Interviewer: What is the target, and where does the binder sit?

Designer: It is an actinomycete protein containing the C-terminal domain of the microcin J25-processing protein McjB. A 67-residue minibinder lies across a site built from target helices, strands and loops. All structures and outcomes here come from computation, with nothing measured experimentally.

Interviewer: The target sequence is: MSVPSVFRQRPRLPLHRRSLPLLAVGAAHLVGRLSPLRIRQILTACSRGARPATYAEAARARGDVVAVSVRCAGQGCLPRSIATALLCRARGTWPTWRTGTRMVPMVAHAWVEAEGRPVDDLPPTPGIPPLITIAPRTRS

The starting binder is: SKFVKKAEAAAKSGEPDIITIFFLSNKPKNKKEAKAAVKAFKKGKNKDAVKAMKEKAKEYGYDLKND

Modelled complex:
Amino acid sequence: MSVPSVFRQRPRLPLHRRSLPLLAVGAAHLVGRLSPLRIRQILTACSRGARPATYAEAARARGDVVAVSVRCAGQGCLPRSIATALLCRARGTWPTWRTGTRMVPMVAHAWVEAEGRPVDDLPPTPGIPPLITIAPRTRS
Amino acid sequence: SKFVKKAEAAAKSGEPDIITIFFLSNKPKNKKEAKAAVKAFKKGKNKDAVKAMKEKAKEYGYDLKND
Repeated sequence: MSVPSVFRQRPRLPLHRRSLPLLAVGAAHLVGRLSPLRIRQILTACSRGARPATYAEAARARGDVVAVSVRCAGQGCLPRSIATALLCRARGTWPTWRTGTRMVPMVAHAWVEAEGRPVDDLPPTPGIPPLITIAPRTRS
Repeated sequence: SKFVKKAEAAAKSGEPDIITIFFLSNKPKNKKEAKAAVKAFKKGKNKDAVKAMKEKAKEYGYDLKND
């Protein structure tokens, strides 16, 4: 890397645009510390009454979350996914929230989908296995 | 059983997010799987996961209150 700061211009959200993503990140960290049953109950309740997010809406929400939270930009897939969904909800939509695990080694991941596709969550190996998900939608 | 093996692996990981995601993504098929998962999480020192597994088993008609 011979170029100083060419890639290091961070996105700078204006302060009034940072408040909603920050609230979503804060809420997501709190929710993510609850029991798994409570997490599912809360997210299922939040998914009601919201229109499905488009891919662009979910991707923007995810980008805003990453822009305001270093943990969500890095290792925190659970708070990142919850914050993204909650931010979408605050904006009137809901993405499909998913989790999955795989063995050998035990790997777990949480992400959002929109329009039937994972949002900016392409898995290089080895972090993202095929998943088993808890979809909030049951009746069709 | 794959459920039990995943529970044991999640417990060994020691990572709260992995355990939480395991629990969200997987369900025990019967009381035996639930009991084995309780043992795995006890060994991993995750009391909250033990309680969550007992509560989930109860919703399936199994009572693990003092198992």

How are mutants judged?

Designer: Each carries substitutions in the binder and is compared with the working design, the best so far. Only improvements carry forward.

Interviewer: Evaluate I18M+I21S+K56A: better binder, worse binder, or equivalent?

Designer: In binder helix 2, Ile18 rests on target Met106 and Ala108, and Ile21 on target Leu78, Ala108 and His109. Lys56, in helix 4, has no steady partner. The prediction is a far worse binder, with no reliable placement. Small, polar serine probably leaves a hydrophobic patch unfilled, though the other substitutions may contribute.

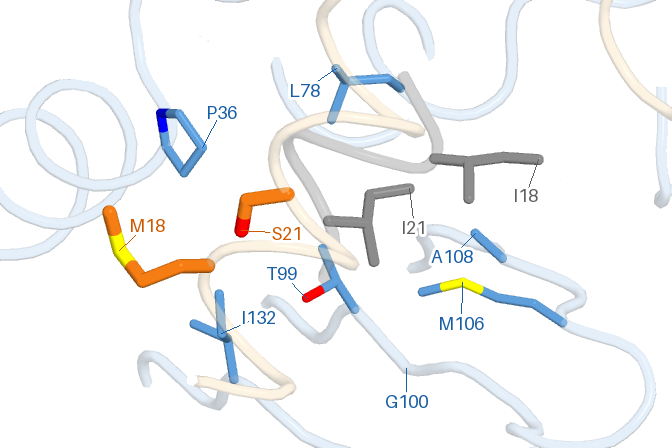
I21S+I18M near target Leu78, Met106 and Ala108, with old side chains gray, new ones orange and target residues blue. In every panel, a dashed line is a polar contact in that particular model; the text counts only contacts that most of the models share.

Interviewer: I'd welcome your opinion on whether A10K+I18N pushes predicted affinity up or down.

Designer: Ala10, in binder helix 1, grazes target Met106, which Ile18 also contacts. Predicted affinity goes sharply down, and the binding mode becomes uncertain. A charge and an amide both seem poor company for a greasy methionine.

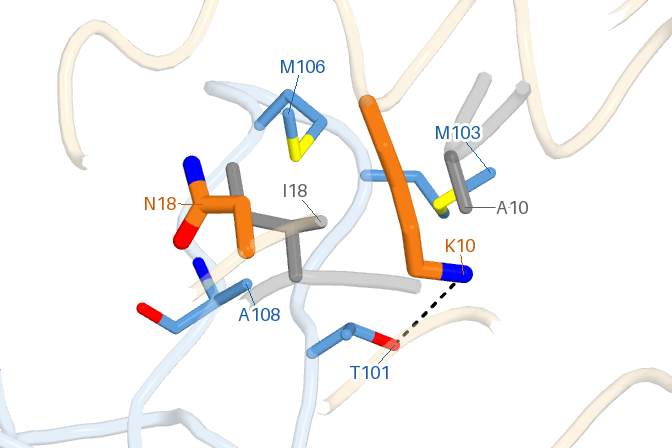
I18N+A10K beside target Met103, Met106 and Ala108.

Interviewer: Would K6R+N26H be a step backward?

Designer: The binder's Lys6, in helix 1, and Asn26, in a loop, both hydrogen-bond to target Thr101, and Lys6 also touches target Met103. Yes, predicted binding worsens. Arg6 keeps Met103 and His26 meets target Leu131, but neither bonds to Thr101, and binder Ala9 loses Met103. The missing hydrogen bonds are the likely cost.

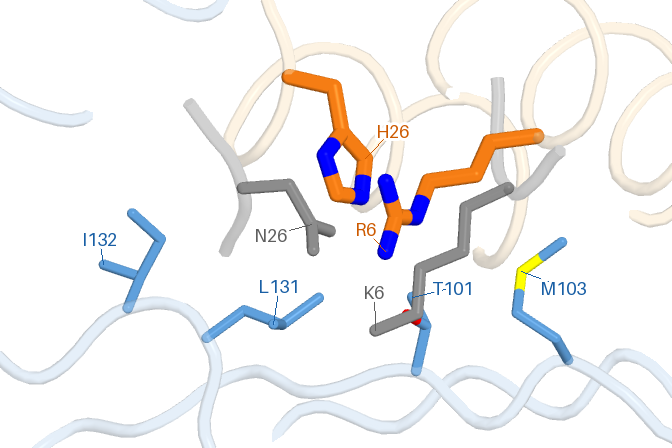
K6R+N26H with target Thr101, Met103 and Leu131.

Interviewer: How do you rate I18L+E59R?

Designer: Ile18 lies against target Met106 and Ala108, while Glu59, in helix 4, only brushes target Leu37. A worse binder is predicted, without a dependable pose. Leucine stays hydrophobic but branches differently, so shape may matter, or the charge reversal at 59 may be responsible.

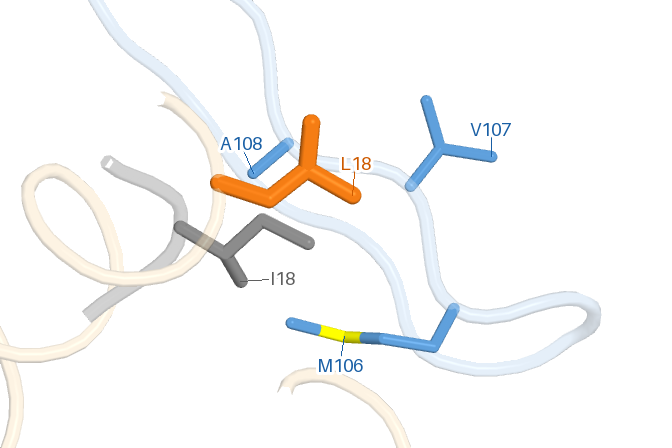
I18L beside target Met106, Val107 and Ala108.

Interviewer: Does D17M+F23W+K56Y move computed affinity up or down?

Designer: In helix 2, Asp17 touches target Leu78 and Phe23 touches target Pro36, while Lys56 makes no lasting contact. Far down, in the prediction. No clear complex emerges to explain it, though bulky tryptophan might crowd the proline, and methionine removes a polar group.

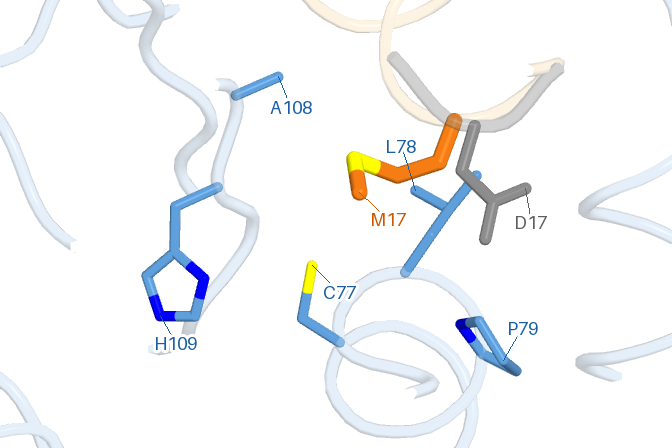
D17M, overlaid on the earlier pose, near target Cys77, Leu78 and Pro79.

Interviewer: Would K6L+D17Q set the binder back?

Designer: Lys6 bonds to target Thr101 and touches Met103, and Asp17 leans on target Leu78. No, it is a predicted step forward, and becomes the working design. Gln17 hydrogen-bonds to the backbone of target Gln75, Cys77 and Leu78, and touches Gly76 and Leu78. Leu6 gives up Thr101 but lies against target Met103 and Met106, while binder Lys5 replaces Ala9 on Met103. Glutamine is longer than aspartate and can donate hydrogen bonds, and leucine suits methionines, so either or both may help.

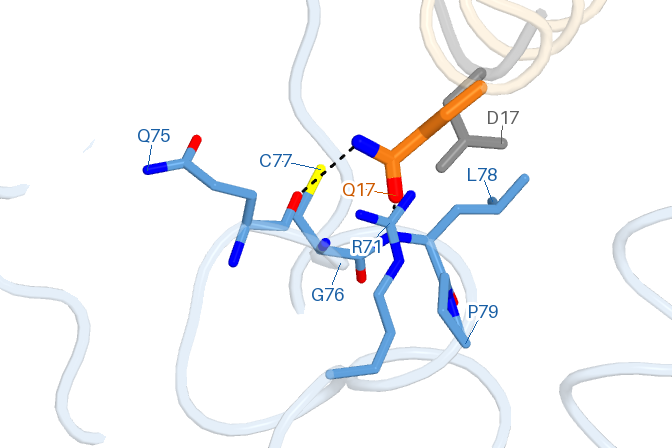
D17Q with target Gln75, Gly76, Cys77 and Leu78.

Interviewer: Evaluate K5E+L6P+I21M: better, worse, or equivalent?

Designer: Lys5 and Leu6 share target Met103, Leu6 also meets target Met106, and Ile21 sits on target Leu78, Ala108 and His109. Far worse, computationally, with no trustworthy pose. Proline probably disrupts helix 1, and flexible methionine may replace isoleucine poorly.

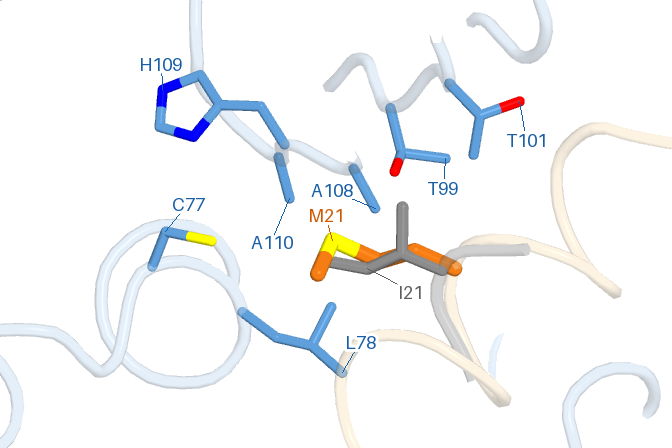
I21M among target Leu78, Ala108 and His109.

Interviewer: Which way does F22D push modelled affinity?

Designer: Phe22, in helix 2, only skims target Thr101. Expected affinity falls steeply, and the binder's placement is unresolved. So light a contact hardly explains that. The ring may support the binder's own fold, or aspartate may bring a charge where water cannot easily reach.

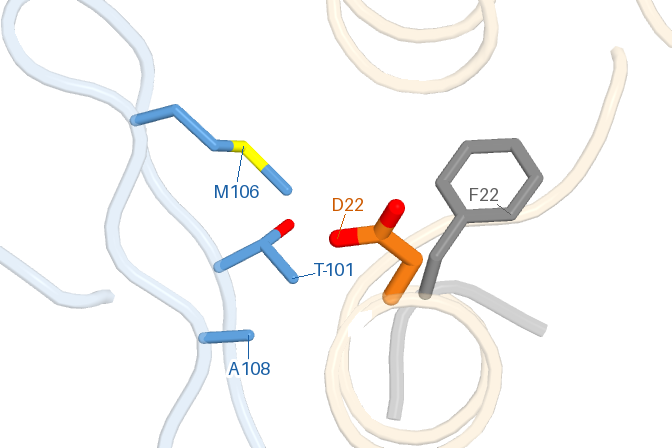
F22D, overlaid on the earlier pose, near target Thr101, Met106 and Ala108.

Interviewer: Would A9F be a step backward?

Designer: Ala9, in helix 1, touches target Met106. No, the prediction is more like standing still, so alanine stays. Phe9 adds target Met1 and Val107, and binder Ile21 gains target Ala110, while binder Leu6 trades target Met106 for Thr101. The ring seems to rearrange packing without improving it.

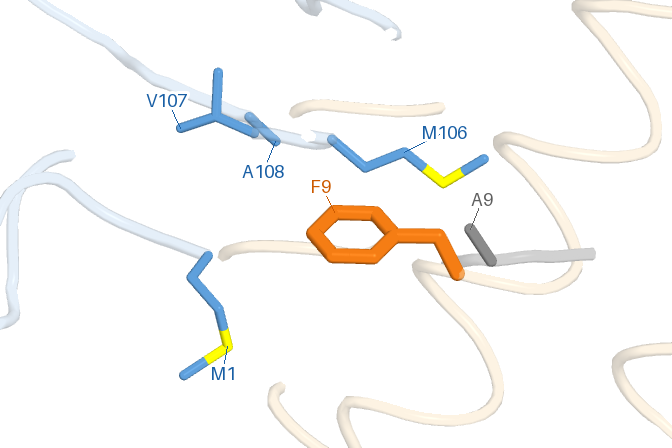
A9F with target Met1, Met106 and Val107.

Interviewer: Is T20N better, worse, or equivalent?

Designer: Thr20, in helix 2, rests against target Leu78. A worse binder is predicted. Asn20 hydrogen-bonds to the backbone of target Gly32 but leaves Leu78, and here the bond apparently fails to repay the lost packing.

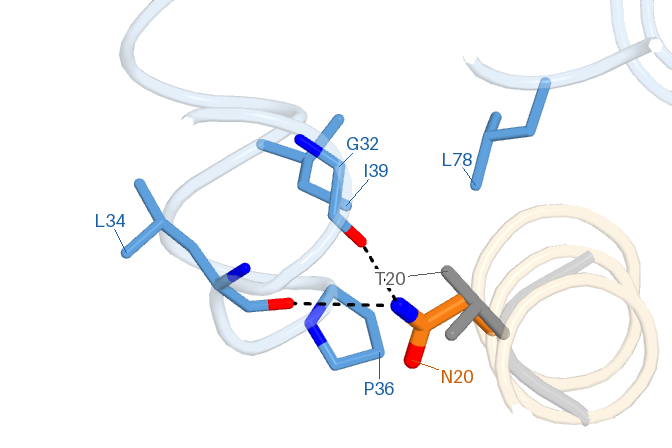
T20N near target Gly32, Leu34 and Leu78.

Interviewer: Does predicted affinity rise or fall with E15D+Q17M+L24M?

Designer: Glu15, in a loop, has no regular partner. Gln17 bonds to the target backbone around Cys77, and Leu24, in helix 2, contacts target Pro36, Ile39, Arg40 and Thr99. Modelled affinity drops greatly, leaving no convincing complex. Methionine cannot reproduce glutamine's hydrogen bonds, a plausible cause, though not isolated here.

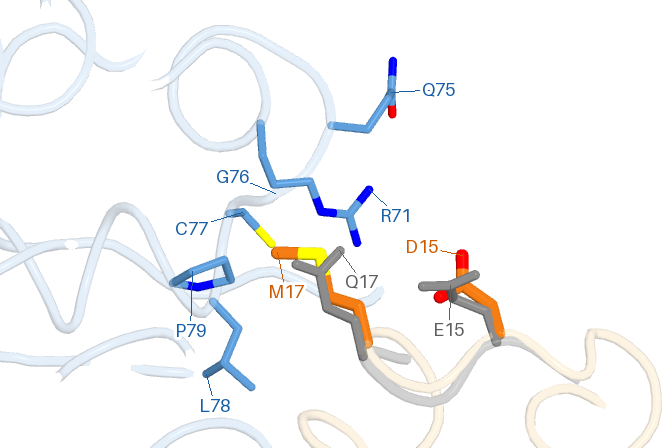
Q17M+E15D, overlaid on the earlier pose, near target Gln75, Cys77 and Leu78.

Interviewer: Would S25K lose ground?

Designer: Ser25, in helix 2, hydrogen-bonds to target Thr99 and the Gly100 backbone, and touches target Leu131. Yes, predicted binding worsens severely, with no settled pose. Serine's small hydroxyl fits close against the strand, where a long, charged lysine probably has no room.

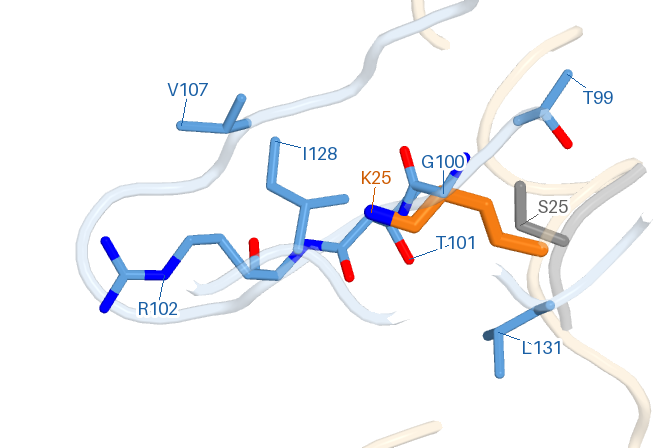
S25K, overlaid on the earlier pose, beside target Thr99, Gly100 and Leu131.

Interviewer: What is your evaluation of K2D+T20N+F23L?

Designer: Lys2, in helix 1, has no stable contact, Thr20 touches target Leu78, and Phe23 covers target Pro36. A better binder is predicted, and all three substitutions carry forward. Asn20 now bonds to the backbone of target Leu34 as well as Gly32, and touches Pro36 and Ile39. Leu23 keeps Pro36, and Asp2 remains free. Since T20N alone is unfavorable, its companions matter. Perhaps the smaller Leu23 lets asparagine settle closer.

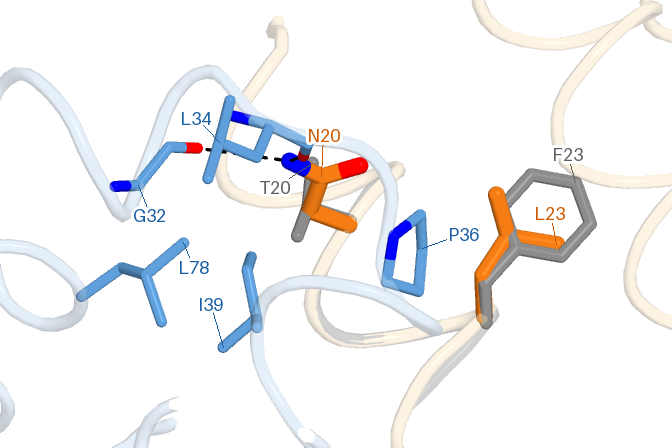
T20N+F23L with target Gly32, Leu34, Pro36 and Ile39.

Interviewer: I'd welcome your view on Q17D+I21D: up or down?

Designer: Gln17 holds the target backbone around Cys77, and Ile21 contacts target Leu78 and Ala108 through Ala110. Far down, by prediction, with no credible placement. Asp17 probably forfeits the hydrogen bonds, while Asp21 would bury a charge against a largely nonpolar surface.

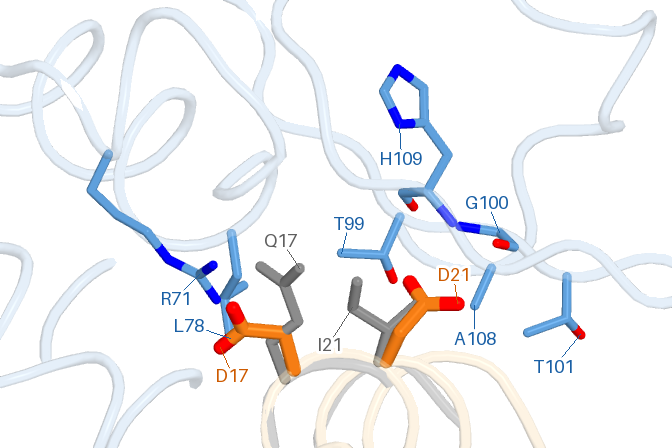
Q17D+I21D, overlaid on the earlier pose, near target Leu78, Ala108 and His109.

Interviewer: Would N30S be a step backward?

Designer: Asn30 sits in a binder loop without steady target contact. No, expected binding is about level, and asparagine stays. Serine finds no partner either, which probably explains the indifference. Elsewhere, binder Lys56 comes near the similarly charged target Arg40.

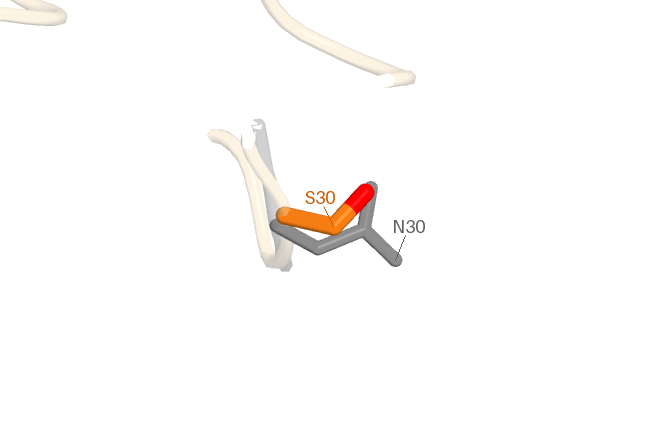
N30S, with no target residue close enough to draw.

Interviewer: Evaluate I21A+L24K+E59R.

Designer: Ile21 spans target Leu78 and the Ala108 strand, Leu24 meets target Pro36, Ile39 and Ile132, and Glu59 now forms a salt bridge with target Arg40. The computed result is a much worse binder, of uncertain pose. The substitutions likely remove hydrophobic packing while bringing positive charges toward that arginine.

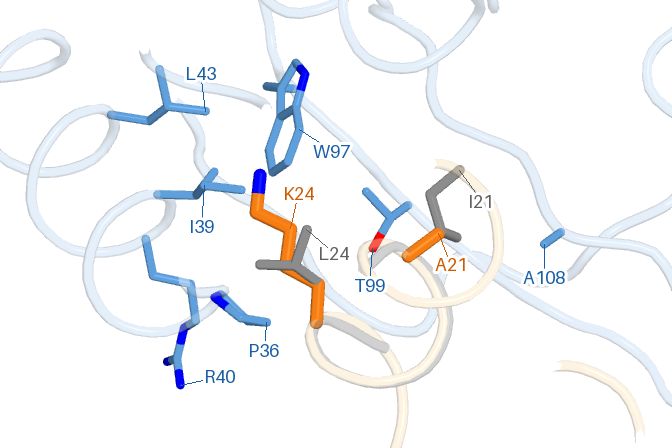
I21A+L24K, overlaid on the earlier pose, near target Pro36, Ile39, Arg40 and Ala108.

Interviewer: Does L24F send expected affinity up or down?

Designer: Leu24 nestles among target Pro36, Ile39 and Ile132. Predicted affinity goes far down, and no reliable complex forms. Phenylalanine is also hydrophobic, so the trouble is probably the size and flat shape of its ring.

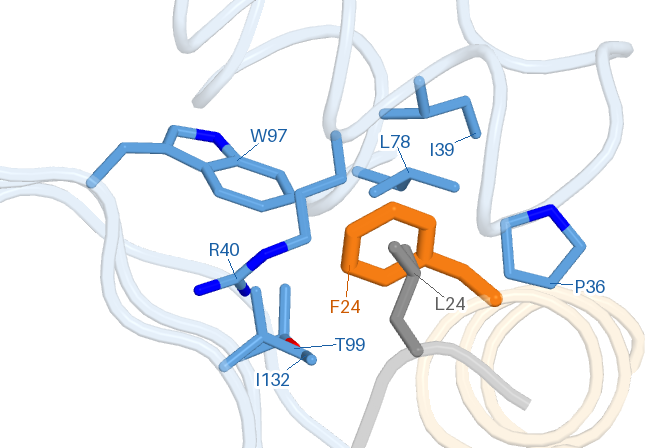
L24F among target Pro36, Ile39, Trp97 and Ile132.

Interviewer: Would L6A+N20Y+I21F be a setback?

Designer: Leu6 contacts target Met103 and Met106, Asn20 bonds to target Gly32 and Leu34, and Ile21 lies between target Leu78 and the Ala108 strand. Yes, a large predicted setback, with the binding mode unclear. The aromatic rings may overfill the helix 2 interface, while alanine offers the methionines less surface.

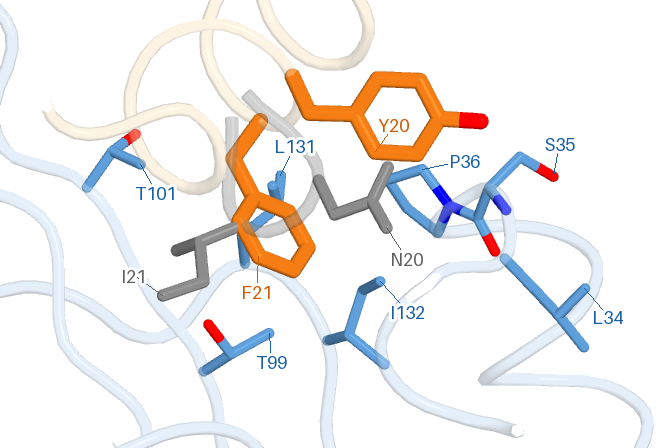
I21F+N20Y near target Leu34, Pro36, Thr99 and Thr101.

Interviewer: Evaluate D67Q: better binder, worse binder, or equivalent?

Designer: Asp67, at the binder's C-terminus, has no consistent target contact. A better binder is predicted, so the substitution is kept. Gln67 has no partner either, and binder Lys56 approaches target Arg40, a pairing that should repel. The contacts do not explain this gain.

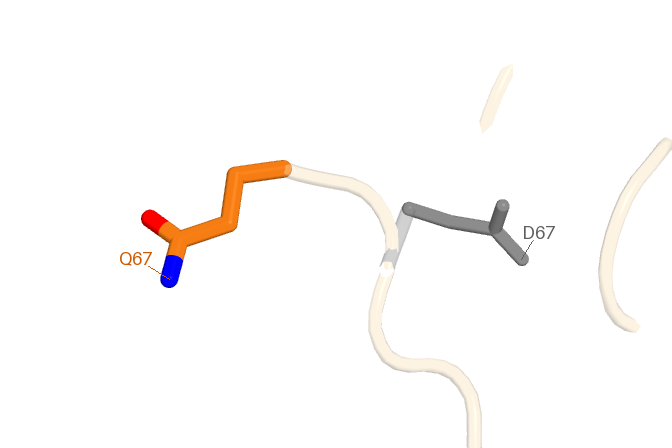
D67Q, with the old binder overlaid on the new pose and no target residue close enough to draw.

Interviewer: Which design is best overall?

Designer: The one carrying K2D+K6L+D17Q+T20N+F23L+D67Q, which has a confidently modelled interface and is predicted to bind far better than the start.

Its sequence is: SDFVKLAEAAAKSGEPQIINIFLLSNKPKNKKEAKAAVKAFKKGKNKDAVKAMKEKAKEYGYDLKNQ

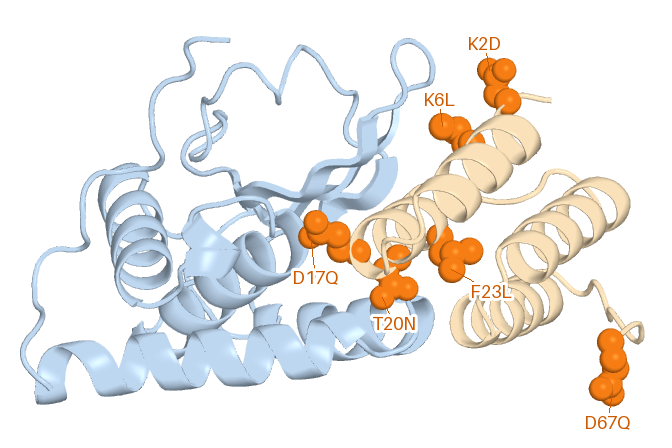
The final complex, with the target pale blue, the binder pale orange and side chains that differ from the start as orange spheres.

Interviewer: What does this target want from a binder?

Designer: The predictions favor a helix 2 that combines closely fitted hydrophobic residues with neutral hydrogen-bonding ones. Binder Ile21 covers target Leu78 and the Ala108 strand, and binder Leu24 meets target Pro36 and Ile39. Around them, Gln17 bonds to the target backbone near Cys77, Ser25 to target Thr99 and Gly100, and the loop's Asn26 to target Thr101. Binder Asn20 reaches the backbone of target Gly32 and Leu34, but is favored only alongside K2D+F23L.

On the flanks, the preferred design sets Leu6 against target Met103 and Met106, Glu55 against target Ser35, and Glu59 opposite target Arg40. The predictions argue against aspartate at binder position 22, phenylalanine at 24 and lysine at 25. Less certainly, because those substitutions come in groups, they discourage replacing Ile18 or Ile21, putting proline in helix 1, or reversing the charge at 59.